Nanobody substitutions against peptidyl-tRNA hydrolase

The target is peptidyl-tRNA hydrolase from Bacillales: MDIKQYLLVNKEVELSPGKLAVQTAHTAARFERAVAKGIYPPLFSTDSYEAWVSGEEKKIAVRASQKQMEKLEAEGWICVRDNGHTEVEAGTLTVVISPPLSPEELPGWLKRLQLYK

The starting nanobody, numbered sequentially along its chain, is: QVQLVESGGGLVQAGGSLRLSCAASGRTNGLIIYGWFRQAPGKEREIVGAIDLLEDTTYYADSVRGRVTISRDYAQNTVYLQMNSLKPEDTAVYYCAATPKSLPPGELSESDYQYWGQGTQVTVSS

Here is the predicted structure of the unmutated complex.
């Protein structure tokens, strides 16, 4: 069973490699704290999470637009904002994270997002 | 959809205490920040305080600092506002609100809150 957690990276924000590394780590940590506190994002499945945690905890990075990421935030997806990229505002969404998803649970729109090399 | 229902309002004497509850139901996935607001007659609605359930941080407005505490019951999906040393000027309709936005509670404005309850009346007699 190939269960992966998706990291949706804002393709409209310039992130240095070091900044991207920190932002993705922060987002993954927020996801785990949320689960530990019983705060479950959309599409969360306990069965998929337990299977994924027992394995390699595979993650894949994909590119998403600002508009898509704002929609996902409003729907309750776990995300991170970073003031270092938009200093005139409260911060720009940099990363949105999915729960671990089996192929059957993967929405078509998410499957079609371009990989982040 | 998300429903927020406040309870625990009523009439209390000055110097007394009251605990308000906000029960969240429906699709509450990803709701991290809960805020308490109040609106006194003839005044604009103002924040009382807020809690970030993920970071366990709170924010309190200066007008109520030291007199209120916001807490959560994880088992009941309920957020509380404990108010002590109540004054007649605390008389207002109190609202619970929630948002999935990932900003510190003290950095959120009223317009950042996506879901709102219908409010509960608190009346403090002199």
């Amino acid at each position: 069973m190939d269960i992966k957690q998706y990291l949706l990276v804002n393709k409209e924000v310039e992130l240095s490699p070091g900044k991207l590394a920190v932002q993705t780590a922060h987002t993954a940590a927020r996801f785990e704290r949320a689960v530990a506190k019983g705060i479950y994002p959309p599409l969360f499945s306990t069965d998929s999470y337990e299977a994924w945690v027992s394995g390699e905890e595979k993650k894949i990075a994909v590119r998403a637009s600002q508009k898509q990421m704002e929609k996902l935030e409003a729907e309750g997806w776990i995300c991170v904002r970073d003031n270092g990229h938009t200093e005139v505002e409260a911060g720009t969404l940099t990363v949105v994270i999915s729960p671990p998803l089996s192929p059957e649970e993967l929405p078509g729109w998410l499957k079609r997002l371009q990989l982040y090399k | 959809q998300v429903q927020l229902v406040e309870s625990g309002g009523g009439l209390v004497q000055a110097g007394g205490s009251l605990r308000l509850s906000c029960a969240a139901s429906g699709r509450t996935n990803g709701l991290i920040i809960y805020g308490w607001f109040r609106q006194a007659p003839g005044k604009e609605r103002e924040i009382v305080g807020a809690i970030d359930l993920l970071e366990d941080t709170t924010y309190y407005a200066d007008s109520v600092r030291g007199r209120v505490t916001i807490s959560r019951d994880y088992a009941q999906n309920t957020v509380y506002l404990q108010m002590n040393s109540l004054k007649p000027e605390d008389t207002a309709v109190y609202y619970c609100a929630a948002t999935p936005k990932s900003l510190p509670p003290g950095e959120l404005s009223e317009s950042d809150y996506q879901y709102w309850g219908q409010g509960t009346q608190v009346t403090v007699s002199s």

All structures and binding outcomes here come from computation, and none has been measured in the laboratory.

Problem: The starting nanobody is the reference, the best design so far. Its CDR3 residue Ser102 rests against target Cys79. With proline in place of Ser102, is it predicted to be a poorer binder?

Solution: No, it is predicted to be equivalent, and the reference stands. Proline touches target Cys79, Val80 and Arg81, while binder Pro100 loses contact with target Ala74. The gain and loss may cancel.

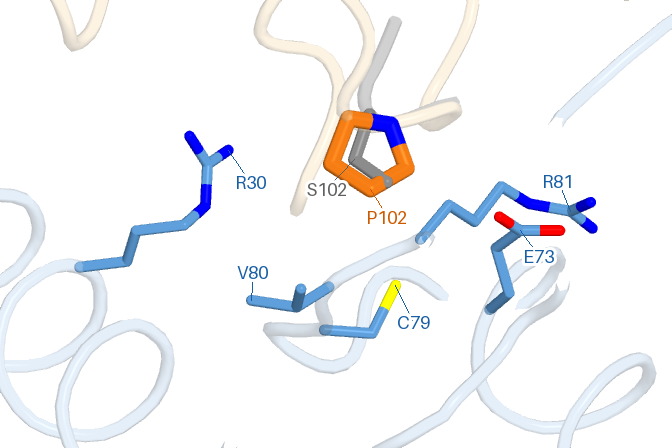
Proline in place of Ser102 near target Cys79, Val80 and Arg81, with the old side chain gray, the new one orange and target residues blue. In every panel, a dashed line is a polar contact in that particular model; some don't hold up in repeat predictions, and the text doesn't count them.

Problem: In CDR2, the backbone of Leu53 hydrogen-bonds to target Lys37. In CDR3, Lys101 lies against target Glu73, close to the like charge of Arg81. True or false: valine in place of both binder residues would outperform the reference in predicted binding.

Solution: False, it is predicted to underperform, with no reliable placement on the target. Removing a charge repulsion might help, but valine may be too short to reach Glu73. Neither substitution can be blamed separately.

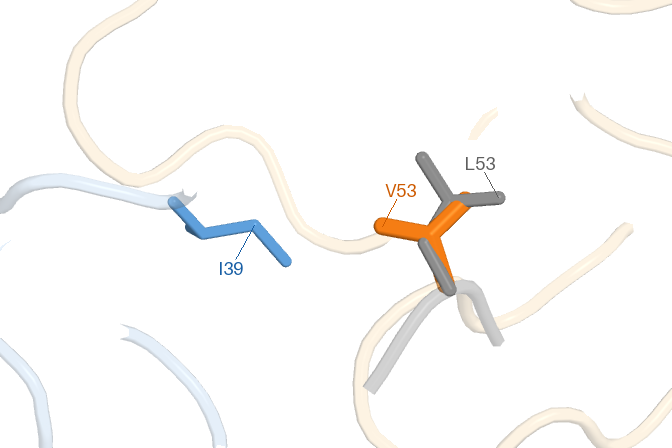
Valine in place of Leu53, near target Ile39.

Problem: Leu54 in CDR2 packs against Arg33 and Ala34 on a target helix, and its backbone hydrogen-bonds to target Lys37. Would you expect glutamine in place of Leu54 to loosen the nanobody's hold?

Solution: Yes, the predicted hold loosens greatly, and the complex becomes uncertain. Alanine and the hydrocarbon stem of arginine offer a nonpolar surface, which probably suits leucine better than a polar amide.

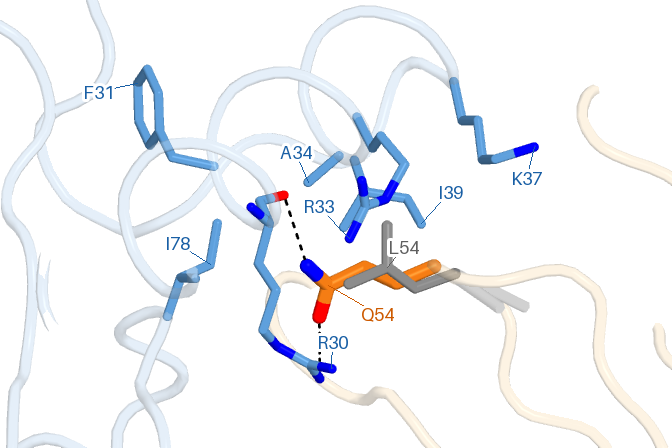
Glutamine in place of Leu54, beside target Arg33, Ala34 and Lys37.

Problem: In CDR1, Asn29 hydrogen-bonds to the backbone of target Tyr40 and lies against Pro41 and Pro42, while binder Ile32 grazes target Arg30 and Ile78. Do alanine in place of Asn29 and arginine in place of Ile32 make a stronger predicted binder?

Solution: No, it is predicted to be much weaker, and no dependable arrangement emerges. Alanine cannot make the side-chain hydrogen bond, and arginine brings positive charge toward target Arg30. Either could be responsible.

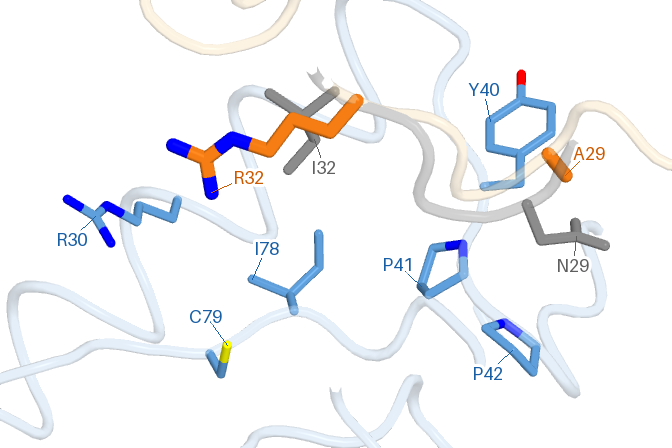
Alanine in place of Asn29 and arginine in place of Ile32, with target Arg30, Tyr40, Pro41, Pro42 and Ile78.

Problem: Binder Leu54 sits on target Arg33 and Ala34, and Leu103 in CDR3 on target Arg81 and Ala90. By your best estimate, do tryptophan in place of Leu54 and tyrosine in place of Leu103 strengthen, weaken or preserve binding?

Solution: They weaken it sharply, by this estimate, leaving the nanobody's position unresolved. The rings may be too bulky for sites that accommodate leucine, though their effects cannot be separated.

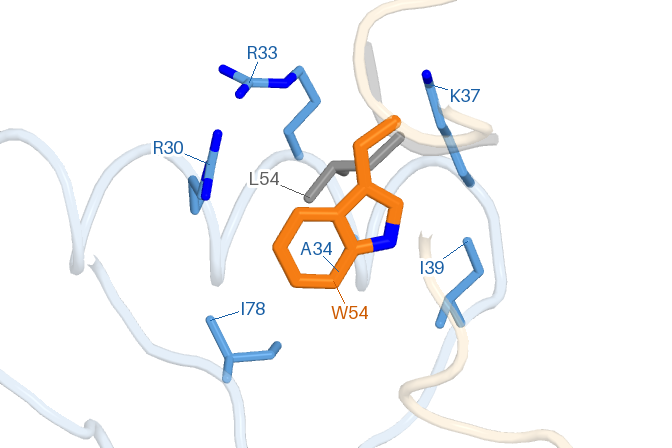
Tryptophan in place of Leu54, beside target Arg33, Ala34 and Lys37.

Problem: Binder Ser102 and Leu103 meet a target strand, at Cys79 and Arg81 respectively. Is a design with valine in place of Ser102 and tyrosine in place of Leu103 a poorer predicted binder than the reference?

Solution: Yes, it is predicted to be poorer, and its contacts cannot be assigned reliably. Valine branches right beside the backbone and tyrosine adds bulk, so either might crowd the loop against the strand.

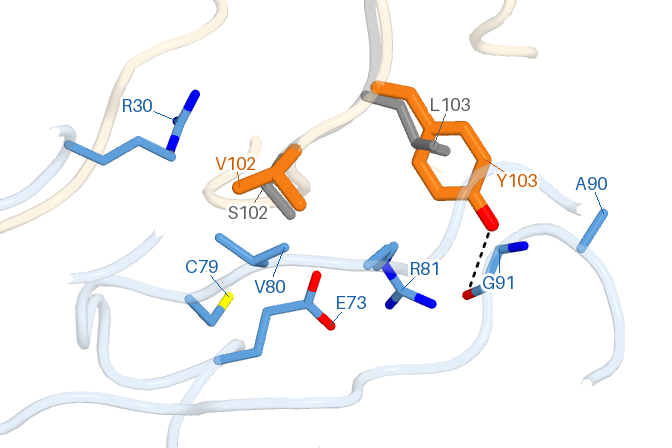
Valine in place of Ser102 and tyrosine in place of Leu103, with target Cys79, Val80, Arg81 and Ala90.

Problem: Neither Ile33 in CDR1 nor Glu107 in CDR3 touches the target consistently. True or false: threonine in place of Ile33 with arginine in place of Glu107 would outperform the reference in predicted binding.

Solution: False, the two are predicted to tie, and the reference is kept. The new residues also make no lasting contact, which probably explains why even a charge reversal is tolerated. Binder Asn29 loses target Pro42 and binder Leu53 its hydrogen bond to target Lys37, at no evident cost.

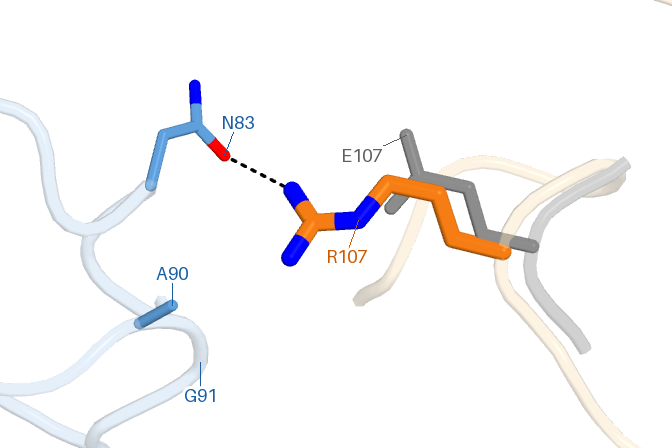
Arginine in place of Glu107, with target Asn83, Ala90 and Gly91.

Problem: Binder Asn29 meets the target loop formed by Tyr40, Pro41 and Pro42. Would you expect lysine in place of Asn29 to loosen the hold?

Solution: Yes, the predicted hold loosens, and the nanobody finds no convincing position. A flexible, charged side chain is probably a poor match for the nonpolar proline rings.

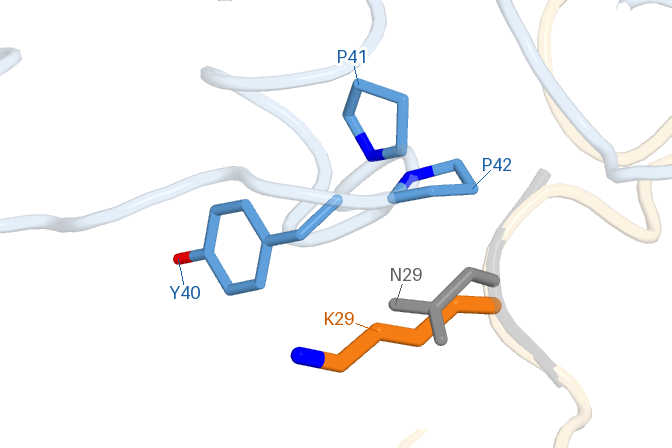
Lysine in place of Asn29, near target Tyr40, Pro41 and Pro42.

Problem: Tyr115 in CDR3 only brushes target Ala74. Does serine in place of Tyr115 give a stronger predicted binder?

Solution: Yes, it is predicted to be stronger, and it becomes the reference. Serine has no persistent target contact, but binder Gly30 gains a backbone-to-backbone hydrogen bond with target Tyr40. Binder Asn29 and Leu53 lose their hydrogen bonds to target Tyr40 and Lys37, and binder Pro100 leaves target Glu73. These contacts do not clearly explain the gain; removing the ring may let the loops settle differently.

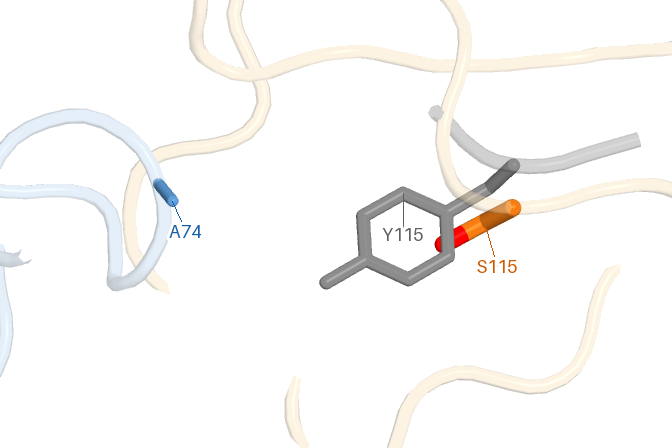
Serine in place of Tyr115, near target Ala74.

Problem: In the reference, which now carries Ser115, Leu53 only skims target Lys37 and Ile39. What is your estimate: does isoleucine in place of Leu53 strengthen, weaken or preserve binding?

Solution: It preserves binding, by this estimate, and is not carried forward. Isoleucine packs against target Ile39 and its backbone hydrogen-bonds to Lys37, while binder Asn29 loses target Pro41. Exchanging similar hydrophobic side chains seems to matter little here.

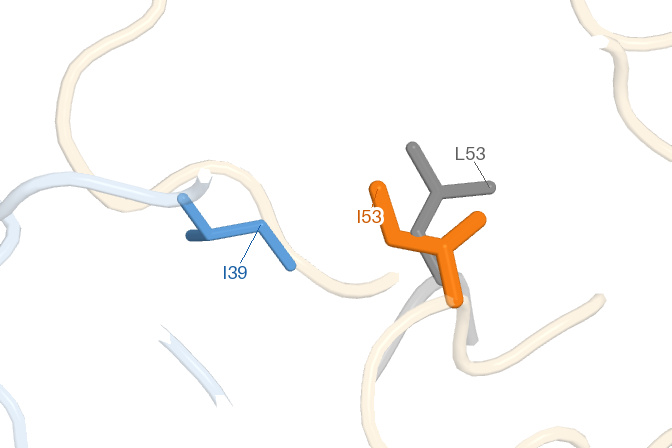
Isoleucine in place of Leu53, near target Ile39.

Problem: Binder Ser102 now hydrogen-bonds to target Glu73 through both backbone and side chain, and binder Leu53 lightly touches target Lys37 and Ile39. Do phenylalanine in place of Leu53 and asparagine in place of Ser102 make a poorer predicted binder?

Solution: No, the prediction is for an equivalent one, so the reference stays. The Phe53 backbone hydrogen-bonds to target Lys37. Asn102 keeps the backbone bond to target Glu73, rests against Arg30, and hydrogen-bonds to Arg30 and the Cys79 backbone. Its amide appears to suit these polar partners, yet the added contacts bring the pair no net predicted gain.

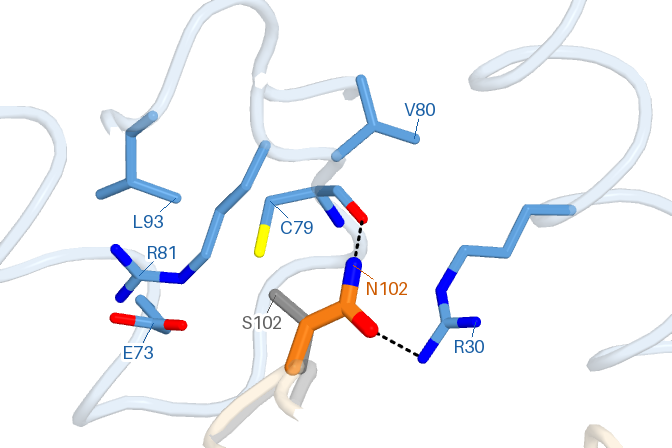
Asparagine in place of Ser102, among target Arg30, Glu73, Cys79 and Arg81.

Problem: Binder Gly30 pairs its backbone with that of target Tyr40. Binder Leu54 lies on target Arg30, Arg33 and Ala34, with a backbone bond to Lys37. True or false: lysine in place of Gly30 with glycine in place of Leu54 would outperform the reference in predicted binding.

Solution: False, it is predicted to underperform badly, with no trustworthy complex. Glycine removes the leucine's packing surface, and lysine may disturb a backbone shape that glycine allows. Their shares of the loss are unknown.

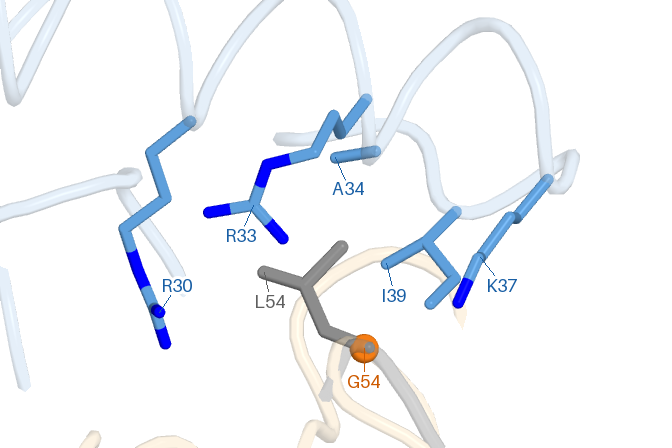
Glycine in place of Leu54, laid onto the earlier design's pose beside target Arg30, Arg33 and Ala34.

Problem: Binder Ser102 makes hydrogen bonds with target Glu73. Would you expect isoleucine in place of Ser102 to loosen the hold?

Solution: Yes, the predicted hold is far looser, and the binding arrangement is unclear. Since proline is tolerated in the starting design, losing the hydroxyl is probably not the whole story. Isoleucine, like valine, branches next to the backbone and may not fit.

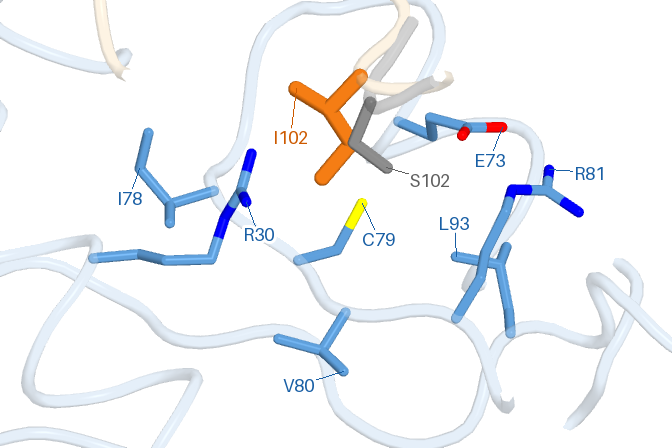
Isoleucine in place of Ser102, among target Arg30, Glu73, Cys79 and Arg81.

Problem: Binder Leu54 covers target Ala34 and touches the positively charged Arg30, Arg33 and Lys37. Does aspartate in place of Leu54 give a stronger predicted binder?

Solution: No, it is predicted to be far weaker, and cannot be placed with confidence. Despite the nearby charges, this spot seems to call for nonpolar packing. Binder Glu55 and Asp56 already supply negative charge next door.

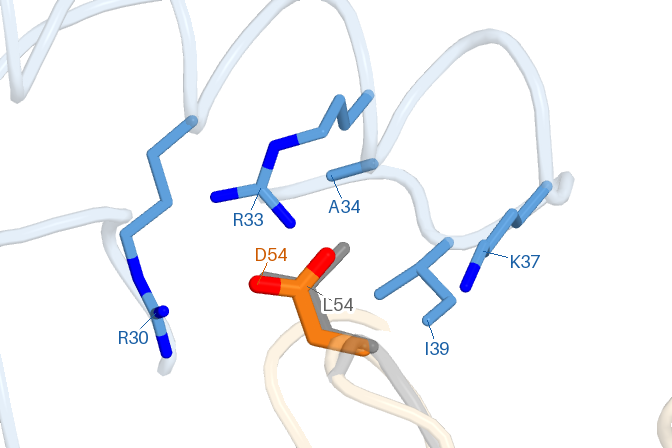
Aspartate in place of Leu54, laid onto the earlier design's pose beside target Arg30, Arg33, Ala34 and Lys37.

Problem: Binder Asn29 rests on target Pro41 and Pro42, and binder Ser102 hydrogen-bonds to target Glu73. Would you estimate that phenylalanine in place of Asn29 and asparagine in place of Ser102 strengthen, weaken or preserve binding?

Solution: They strengthen it, by this estimate, and both join Ser115 in the reference. Phe29 lies against the same prolines, plausibly a good surface for an aromatic ring. Asn102 hydrogen-bonds to target Arg30 and the Cys79 backbone, and through its own backbone to Glu73 and Arg81. Binder Ile32 also gains contact with target Ile39. Neither substitution is tested alone, so the credit belongs to the pair.

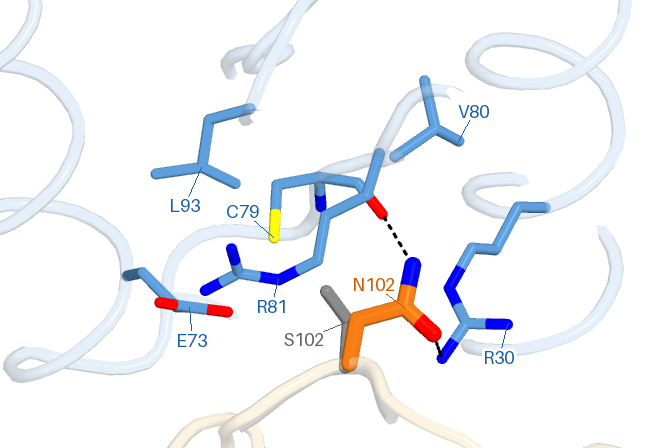
Asparagine in place of Ser102, with target Arg30, Glu73, Cys79 and Arg81.

Problem: In CDR3, Pro100 sits against target Ala74 and Leu103 against target Arg81. With methionine in place of Pro100 and phenylalanine in place of Leu103, is the design a poorer predicted binder?

Solution: Yes, it is predicted to be much poorer, with no well-defined position on the target. Losing proline may relax the loop, or the ring at 103 may fit badly, as tyrosine there may too.

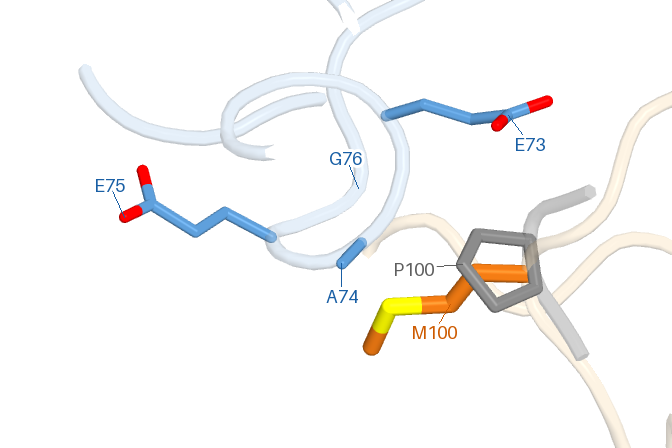
Methionine in place of Pro100, near target Glu73 and Ala74.

Problem: Binder Pro100 touches target Ala74, and binder Asn102 hydrogen-bonds to target Arg30, Glu73, Cys79 and Arg81. True or false: methionine in place of Pro100 with lysine in place of Asn102 would outperform the reference in predicted binding.

Solution: False, it is predicted to fall far short, and the modelled complex is unreliable. Lysine removes the amide and brings positive charge near target Arg30 and Arg81. Methionine at 100 also appears in the preceding design, however, so it could account for the loss.

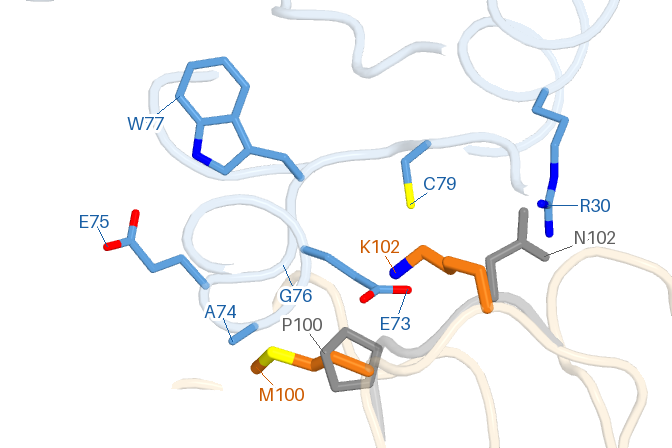
Methionine in place of Pro100 and lysine in place of Asn102, with target Arg30, Glu73, Ala74 and Cys79.

The best design carries Phe29, Asn102 and Ser115. It is predicted to bind far better than the starting nanobody, with moderate confidence in its modelled interface.

Its sequence is: QVQLVESGGGLVQAGGSLRLSCAASGRTFGLIIYGWFRQAPGKEREIVGAIDLLEDTTYYADSVRGRVTISRDYAQNTVYLQMNSLKPEDTAVYYCAATPKNLPPGELSESDYQSWGQGTQVTVSS

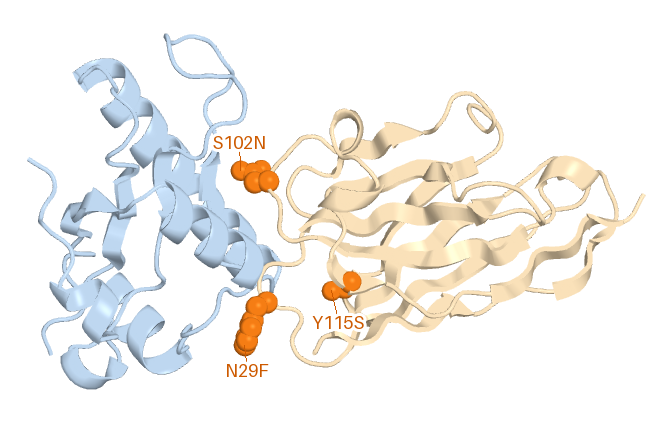
The whole final complex, with the target pale blue, the nanobody pale orange and the side chains that differ from the start as orange spheres.

Against the target helix bearing Arg30, Arg33 and Ala34, the predictions favor leucine at binder position 54: every design that replaces it is predicted to be far worse. Beside it, binder Glu55 forms salt bridges with target Arg30 and Arg33, and binder Asp56 with target Lys37, though neither is varied. Binder position 53 is more forgiving of hydrophobic alternatives.

At the target's Tyr40 to Pro42 loop, the predictions favor keeping binder Gly30 for its backbone bond and avoiding lysine at 29. Phenylalanine at 29 is favored together with asparagine at 102, whose compact amide reaches target Arg30 and Cys79. Side chains that branch next to the backbone look unsuitable at 102. Elsewhere in CDR3, the predictions favor a small serine at 115 and, on the evidence of paired substitutions only, keeping Pro100 against target Ala74 and Leu103, rather than an aromatic ring, against target Arg81.